Nanobody design against a GntR family transcriptional regulator

The target is a GntR family transcriptional regulator: MNVALLSIQIDRGSGIPVYLQVEERIRMLVRQGALVPGAALPTVRELAVELGVNANTVSRVYRQLQSDGVLVLERGVGTFVALEGAGIGGAMPKRDFNLLSKKAKEFIHLAKEAGMGSTETSQFIETLWKEVDDVKR

The starting nanobody, numbered sequentially along its chain: QVQLQESGGGLVQPGGSLRLSCAASGSDFSSYNFGWYRQVPGKERELVATITTSGGTRFADSARGRFTISRGNAKNTVYLQMNNLKPEDTAVYYCWSRGRLRIGINTWGQGTQVTVSS

A model of the two together, with the target as the first chain:
């Protein structure tokens, strides 16, 4: 049984772009400590083959994760989990407010376009909170 | 599944040297990345050094220039040479391994104590 394939699974029927699914799964593995600091990741080509996705998709994911400080590319050596240890490693990482803020701002923009005020928007989020399942490990 | 057995820890004076060994068994050694991590009680386990299947290495800033990591394919063993040891290097040192493509599947040794004390 190839356990690595079970660690990253792509749901093509979900409506979520494949690159976002791969990106979030790698973040989760780093956050959970399964991808430890300094660990090498597969090459873009290797991971693309393992996941059955286009290499450009994996390349996009690796570039975004480098931009976010999660991964580091060492030219001629490979791609690695970043060594800066605050919140990355074997312990549960701290929450990543940069991504959360970006998504929240996108949502707030849509709410304002719909004519919703701050109070109404907050109540809408509270209503939806009950419909979203708790995060599972 | 690979199994890891560390050795070479002990008590050493500041400025001294130790060589840690990690014997790997139970799998194809050449297919695995390896590394050394260390942990001080009450703190998170932290990177010391890693070495890939192709021999590429990475080091934490605290280890760069003082420590080297190597792999002996004939002996299925990974080595950490630690020179110019400081009291801050006192920790339990763990050998780590992961199959090159087996993302998220880590193997850890039991750990070996290194104590640097004057």
């Amino acid at each position: 049984m190839n356990v690595a394939l079970l660690s990253i699974q792509i749901d093509r029927g979900s409506g979520i772009p494949v690159y976002l699914q791969v990106e979030e799964r790698i973040r989760m593995l780093v956050r959970q400590g399964a991808l430890v600091p300094g660990a090498a990741l597969p090459t873009v080509r290797e991971l693309a083959v393992e996941l059955g996705v286009n290499a450009n998709t994996v390349s996009r994911v690796y570039r975004q994760l480098q931009s976010d400080g999660v991964l580091v590319l060492e030219r001629g050596v490979g791609t690695f989990v970043a060594l800066e240890g605050a919140g990355i490693g074997g312990a549960m990482p701290k929450r990543d407010f940069n991504l959360l803020s970006k998504k929240a701002k996108e949502f707030i923009h849509l709410a304002k376009e719909a004519g919703m005020g701050s109070t109404e928007t907050s109540q809408f989020i509270e209503t939806l909170w009950k419909e979203v399942d708790d995060v599972k490990r | 599944q690979v199994q890891l057995q560390e050795s070479g820890g002990g008590l050493v004076q500041p400025g001294g040297s130790l060589r840690l060994s990690c014997a790997a068994s139970g799998s194809d050694f050449s297919s695995y990345n390896f590394g050394w991590y260390r942990q001080v009680p009450g703190k998170e386990r932290e990177l010391v050094a890693t070495i890939t299947t192709s021999g590429g290495t990475r080091f934490a800033d605290s280890a760069r220039g003082r420590f080297t990591i190597s792999r002996g394919n004939a002996k299925n063993t990974v080595y950490l040479q630690m020179n110019n040891l400081k009291p801050e290097d006192t920790a339990v040192y763990y050998c780590w391994s992961r199959g090159r493509l087996r993302i998220g599947i880590n193997t850890w040794g039991q750990g070996t104590q290194v104590t640097v004390s004057s």

All structures and binding outcomes here are computed, not measured.

Trial 1 makes G56S and F59E in CDR2 and R98V in CDR3. The starting design, the first incumbent, has no reliably modelled placement on the target, so its residues have no known contacts. Against it, the variant's predicted binding is judged worse. The variant is not reliably placed either, leaving no contacts to explain the result.

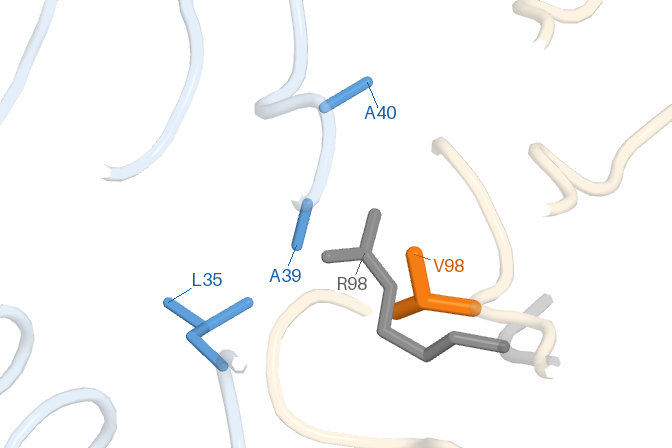
R98V near target L35, A39 and A40, with the old side chain gray, the new one orange and target residues blue. Each close-up shows one of several predicted models, with close polar atoms joined by dashes; a bond that most other predictions lack is treated as absent in the text.

Trial 2 combines T57I and R58K in CDR2 with N106T in CDR3. The variant is expected to lose affinity. Lysine preserves the positive charge at 58, and the placement stays uncertain.

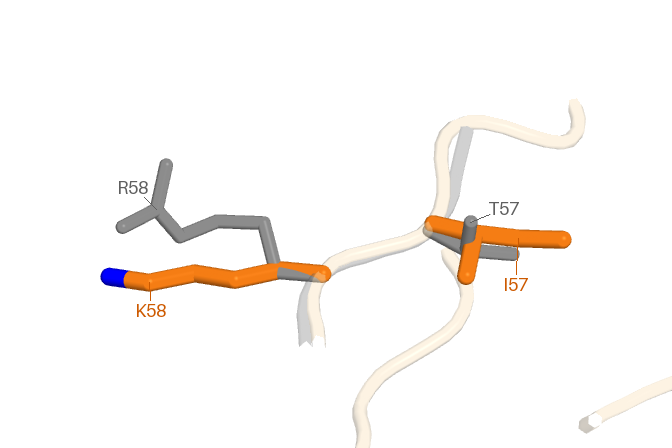
R58K and T57I, with the old binder laid onto the new pose and no target residue close enough to draw.

Trial 3 pairs R58K with T50S in CDR2 and W96F in CDR3, each a conservative swap. These mutations likely make a looser binder than the incumbent. Again no dependable binding mode emerges.

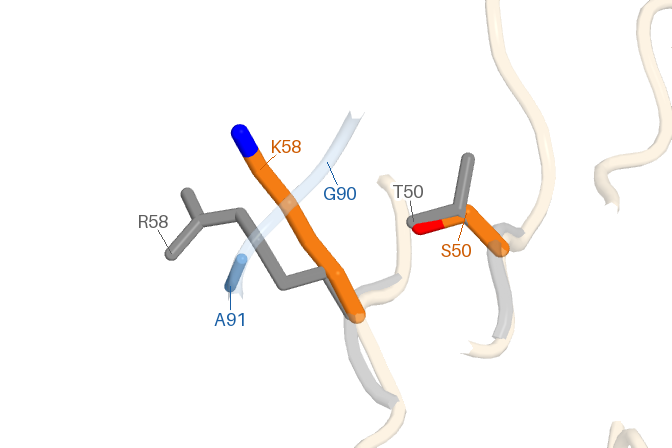
R58K and T50S near target G90 and A91, with the old binder laid onto the new pose.

Trial 4 introduces T52Y in CDR2 and L101M and N106W in CDR3. Predicted affinity is diminished. The added aromatic surface does not settle the nanobody on a site.

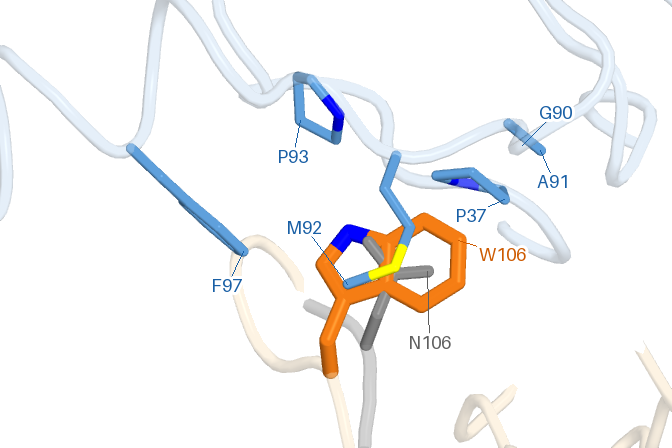
N106W near target P37, M92, P93 and F97, with the old binder laid onto the new pose.

Trial 5 tries F59I in CDR2 with I103Y and G104I in CDR3. With the incumbent as the baseline, they lower predicted affinity. The complex remains too uncertain to say why, and the starting design stays.

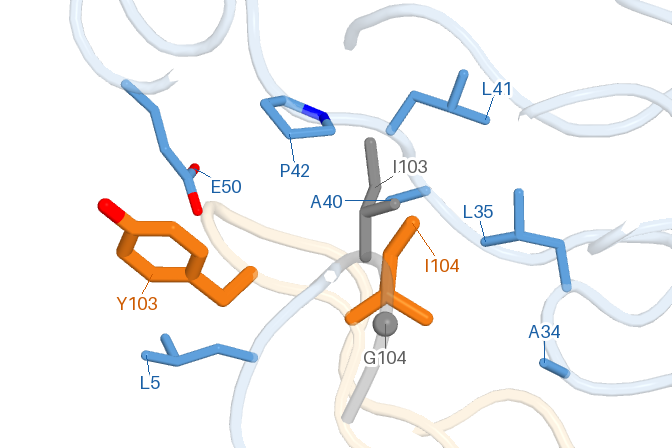
I103Y and G104I near target L35, A40 and P42, with the old binder laid onto the new pose.

Trial 6 makes R58L in CDR2 and G99H in CDR3. The change is predicted to help binding greatly, and the variant becomes the incumbent. The complex is now well defined, with binder L58 against target G38, E74 and F80. Leucine plausibly suits the aromatic face of F80 better than a long, charged side chain. H99 has no consistent target contact but may restrict a loop that glycine left flexible, so neither mutation can take sole credit.

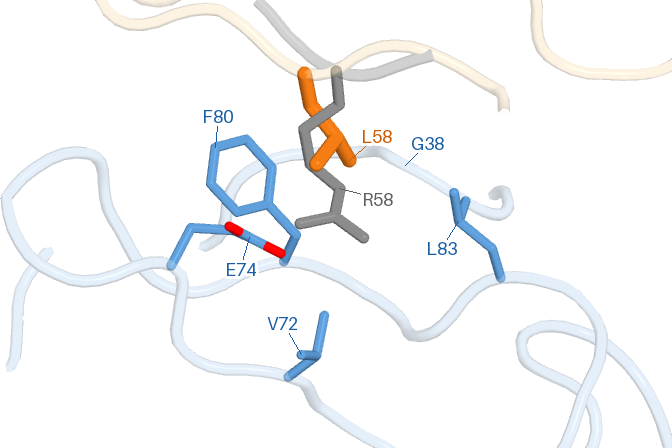
R58L near target G38, E74 and F80.

Trial 7 tests T50F and R100W. Binder T50 hydrogen-bonds to the backbone of target G38, and R100 in CDR3 forms a salt bridge with target E46. Predicted binding is judged far worse than the incumbent's. The variant has no reliable placement. Phenylalanine lacks the hydroxyl and may crowd the target loop, while tryptophan cannot pair with a negative charge; either could be responsible.

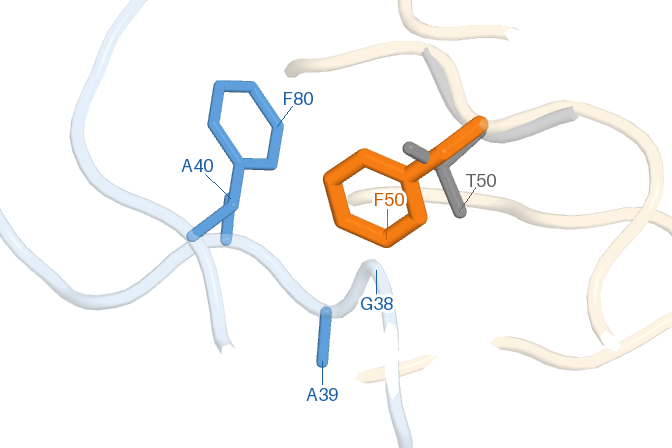
T50F near target G38, A39, A40 and F80, with the variant laid onto the earlier pose.

Trial 8 makes L58V, L101A and I103W. Binder L58 rests on target G38, E74 and F80, and L101 on E46. Binder I103 lies against target L35, P42 and L47, with its backbone hydrogen-bonded to S7. The variant is expected to lose much of its affinity. Its position becomes uncertain, perhaps because valine and alanine fall short of their partners or tryptophan overfills the hydrophobic patch.

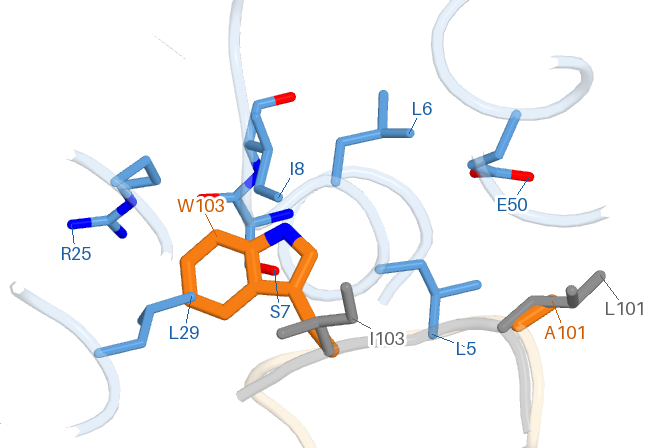
I103W and L101A near target L5, S7, I8, L29 and E50, with the variant laid onto the earlier pose.

Trial 9 combines N33F in CDR1 with T57A and R98Q. Binder N33 only grazes target A40, T57 grazes V77, and R98 hydrogen-bonds to the A40 backbone. The mutations likely make a tighter binder, and all are carried forward in a new incumbent. F33 lies against target A40 and L41, A57 lightly brushes V77 and F80, and Q98 keeps the backbone bond, which evidently needs no charge. Binder R100 also settles against E46. The added nonpolar contact at 33 is a plausible source of the gain, though it is not isolated.

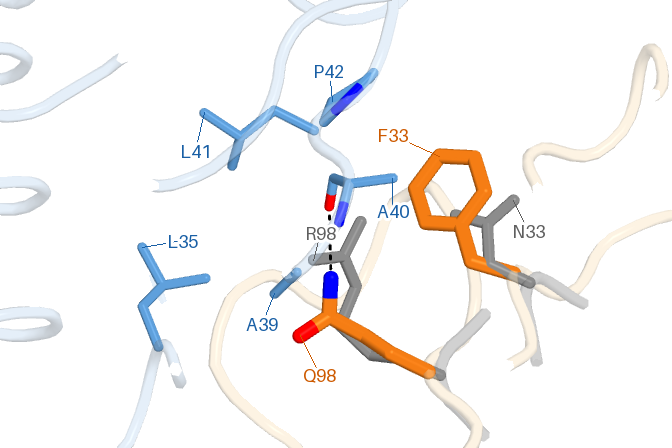
R98Q and N33F near target A39, A40, L41 and P42.

Trial 10 tests A57S and L101P. Binder A57 brushes target V77 and F80, while L101 now spans P42, E46 and E50. Predicted affinity is sharply diminished. S57 grazes only V77, and P101 retains only E50. Binder L58 loses target G38, although I103 gains I8, I26 and L29. Proline probably lacks leucine's reach and may distort CDR3.

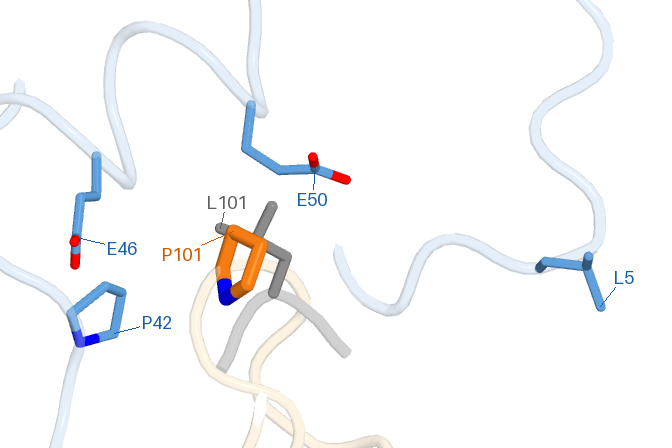
L101P near target P42, E46 and E50.

Trial 11 makes W96L and H99V. Binder W96 sits against target A39, and H99 has no lasting contact. Relative to the incumbent, the pair greatly lowers predicted affinity. L96 merely skims target V36, and V99 remains unengaged. Binder Y32 and F33 pick up P42 and A39 respectively, but F33 loses L41, Q98 loses its hydrogen bond, and R100 fits less closely against E46. The large tryptophan may brace its neighbors, though the mutation at 99 could also contribute.

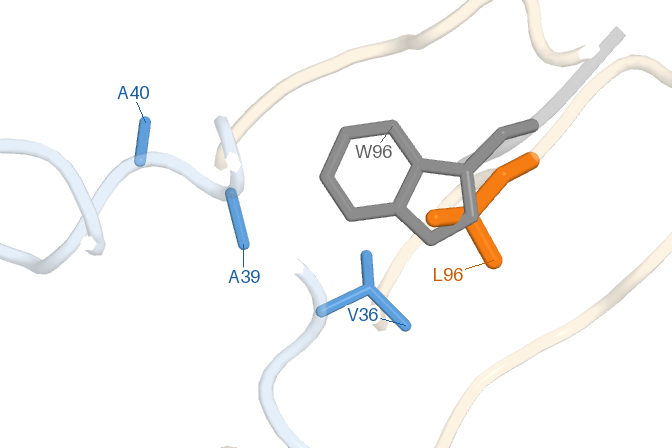
W96L near target V36, A39 and A40.

Trial 12 applies W96A, H99D and R100N, replacing the tryptophan on target A39, the unengaged histidine and the arginine paired with target E46. The change is predicted to hurt binding badly. No trustworthy placement remains. Besides removing the large ring, it makes CDR3 more negative, which probably suits the acidic target helix bearing E46 and E50 poorly.

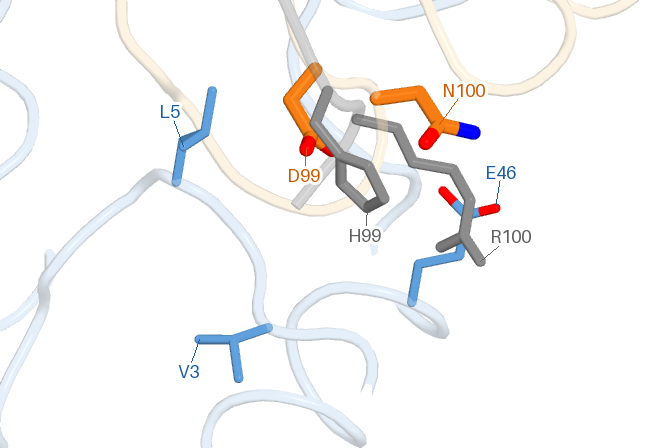
R100N and H99D near target V3, L5 and E46.

Trial 13 tries G56A, L101I and I103M. Binder G56 skims target V77 and F80, L101 covers P42, E46 and E50, and I103 holds its hydrophobic patch and backbone bond to S7. Predicted binding is judged worse. A56 meets V77, and M103 extends to target I8, I26 and L41, but the S7 bond disappears. I101 keeps only E50, and R100 loosens against E46. The wider hydrophobic contact apparently does not offset these losses.

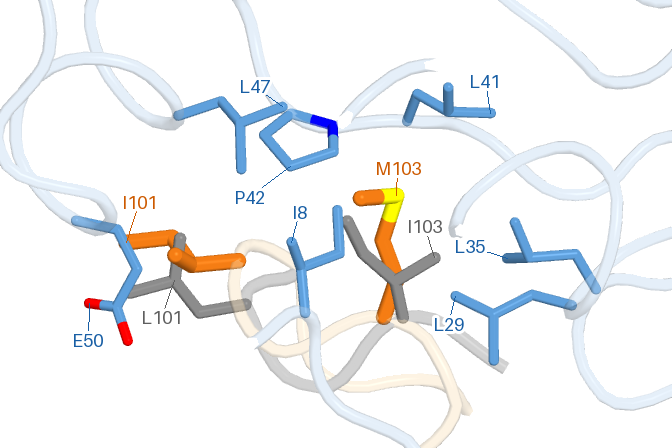
I103M and L101I near target I8, L35, P42, L47 and E50.

Trial 14 makes S31R in CDR1 along with F33Y and H99D. Of the old residues, only F33 consistently touches the target, at A40 and L41. The variant is expected to lose a great deal of affinity. Y33 keeps those contacts and adds a hydrogen bond to the L41 backbone, binder I103 gains target I8 and L29, and R31 and D99 find no stable partner. These contacts do not explain the loss.

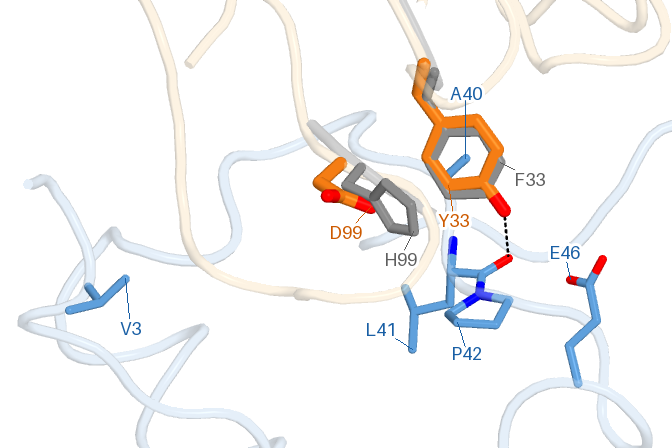
F33Y and H99D near target A40, L41, P42 and E46.

Trial 15 applies only F33Y and H99D to the same incumbent, again replacing the ring on target A40 and L41 and the unengaged histidine. The pair likely makes a looser binder, though less drastically, suggesting that S31R carries a cost of its own. The same new contacts appear, and binder R100 sits less snugly on target E46. An aspartate beside R100 might disturb that pairing, or the tyrosine hydroxyl might be costly to bury.

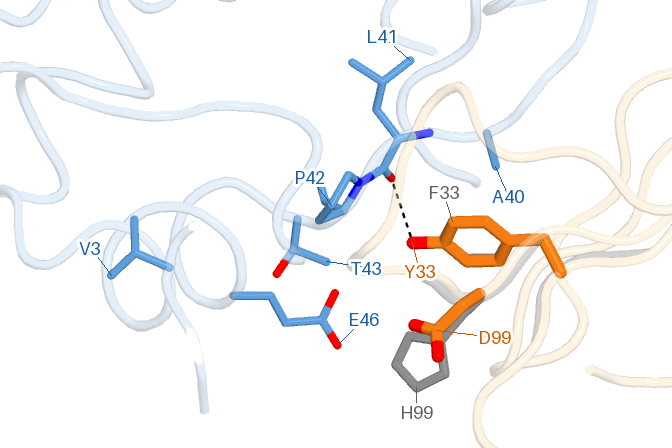
F33Y and H99D near target A40, L41, P42, T43 and E46.

Trial 16 tests F33I and R102V. Binder F33 contacts target A40 and L41, while R102 in CDR3 runs lightly along V3 through S7. Predicted affinity falls steeply. The nanobody shifts, with I33 touching only A40 and V102 just grazing A4. The Q98 hydrogen bond and the close fit of R100 on E46 are lost. The shorter, branched side chains may be unable to hold the original orientation.

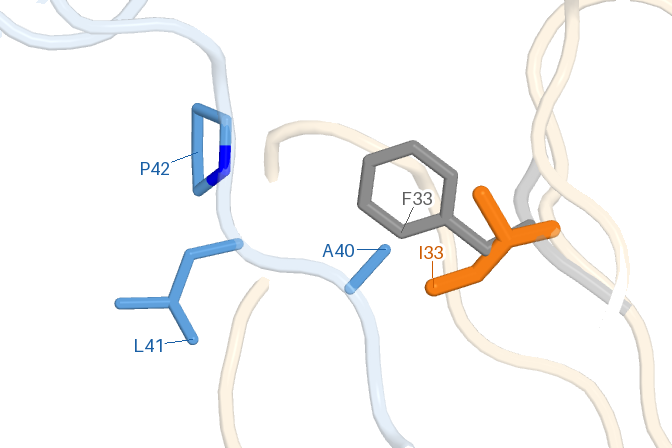
F33I near target A40, L41 and P42.

Trial 17 makes L58I, W96L and I103D. Binder L58 contacts target G38 and F80, W96 contacts A39, and I103 bonds to S7 and lies against L35, P42 and L47. Against the incumbent, the mutations greatly lower predicted affinity. The placement is no longer dependable. A charged aspartate in a hydrophobic patch is a likely cause, but the other mutations also alter interface residues.

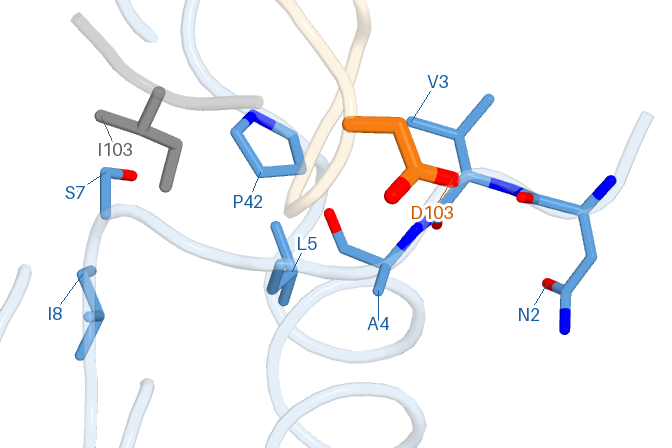
I103D near target L5, S7, I8 and P42, with the variant laid onto the earlier pose.

The best design overall comes from trial 9 and is predicted to bind far better than the start. It carries N33F, T57A, R58L, R98Q and G99H: QVQLQESGGGLVQPGGSLRLSCAASGSDFSSYFFGWYRQVPGKERELVATITTSGGALFADSARGRFTISRGNAKNTVYLQMNNLKPEDTAVYYCWSQHRLRIGINTWGQGTQVTVSS

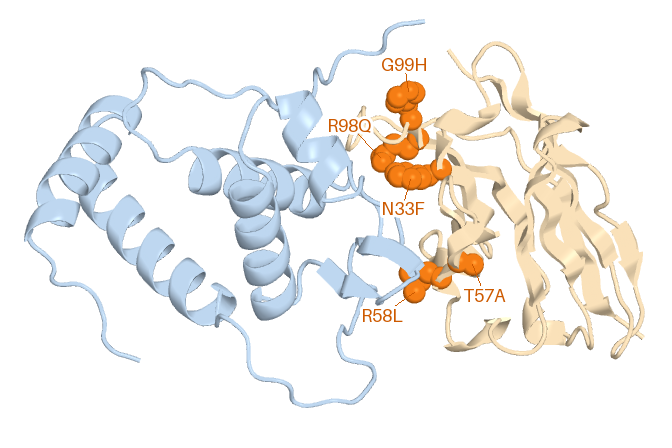
The final complex, with the target pale blue, the binder pale orange and side chains that differ from the start as orange spheres.

The predictions favor a binder that covers the target loop from A34 to P42 with nonpolar side chains and hydrogen bonds to its backbone. Binder F33 and W96 supply aromatic contact at A40–L41 and A39. Binder Y37, T50, Q98 and N106 bond to target P37, G38, A40 and A34, respectively. Around that loop, the models favor leucine at binder 58 against target F80 and isoleucine at 103 against target L35, P42 and L47. At the acidic helix, they favor arginine at 100 and leucine at 101.

The predictions argue against shrinking F33, W96 or L101, putting β-branched residues at 58, placing bulky aromatics at 50 or 103, adding acidic residues to CDR3 and introducing arginine at 31. H99 and R102 are best kept despite little direct contact. Most of these preferences are inferred from mutations made together, and extra contacts alone do not guarantee tighter predicted binding.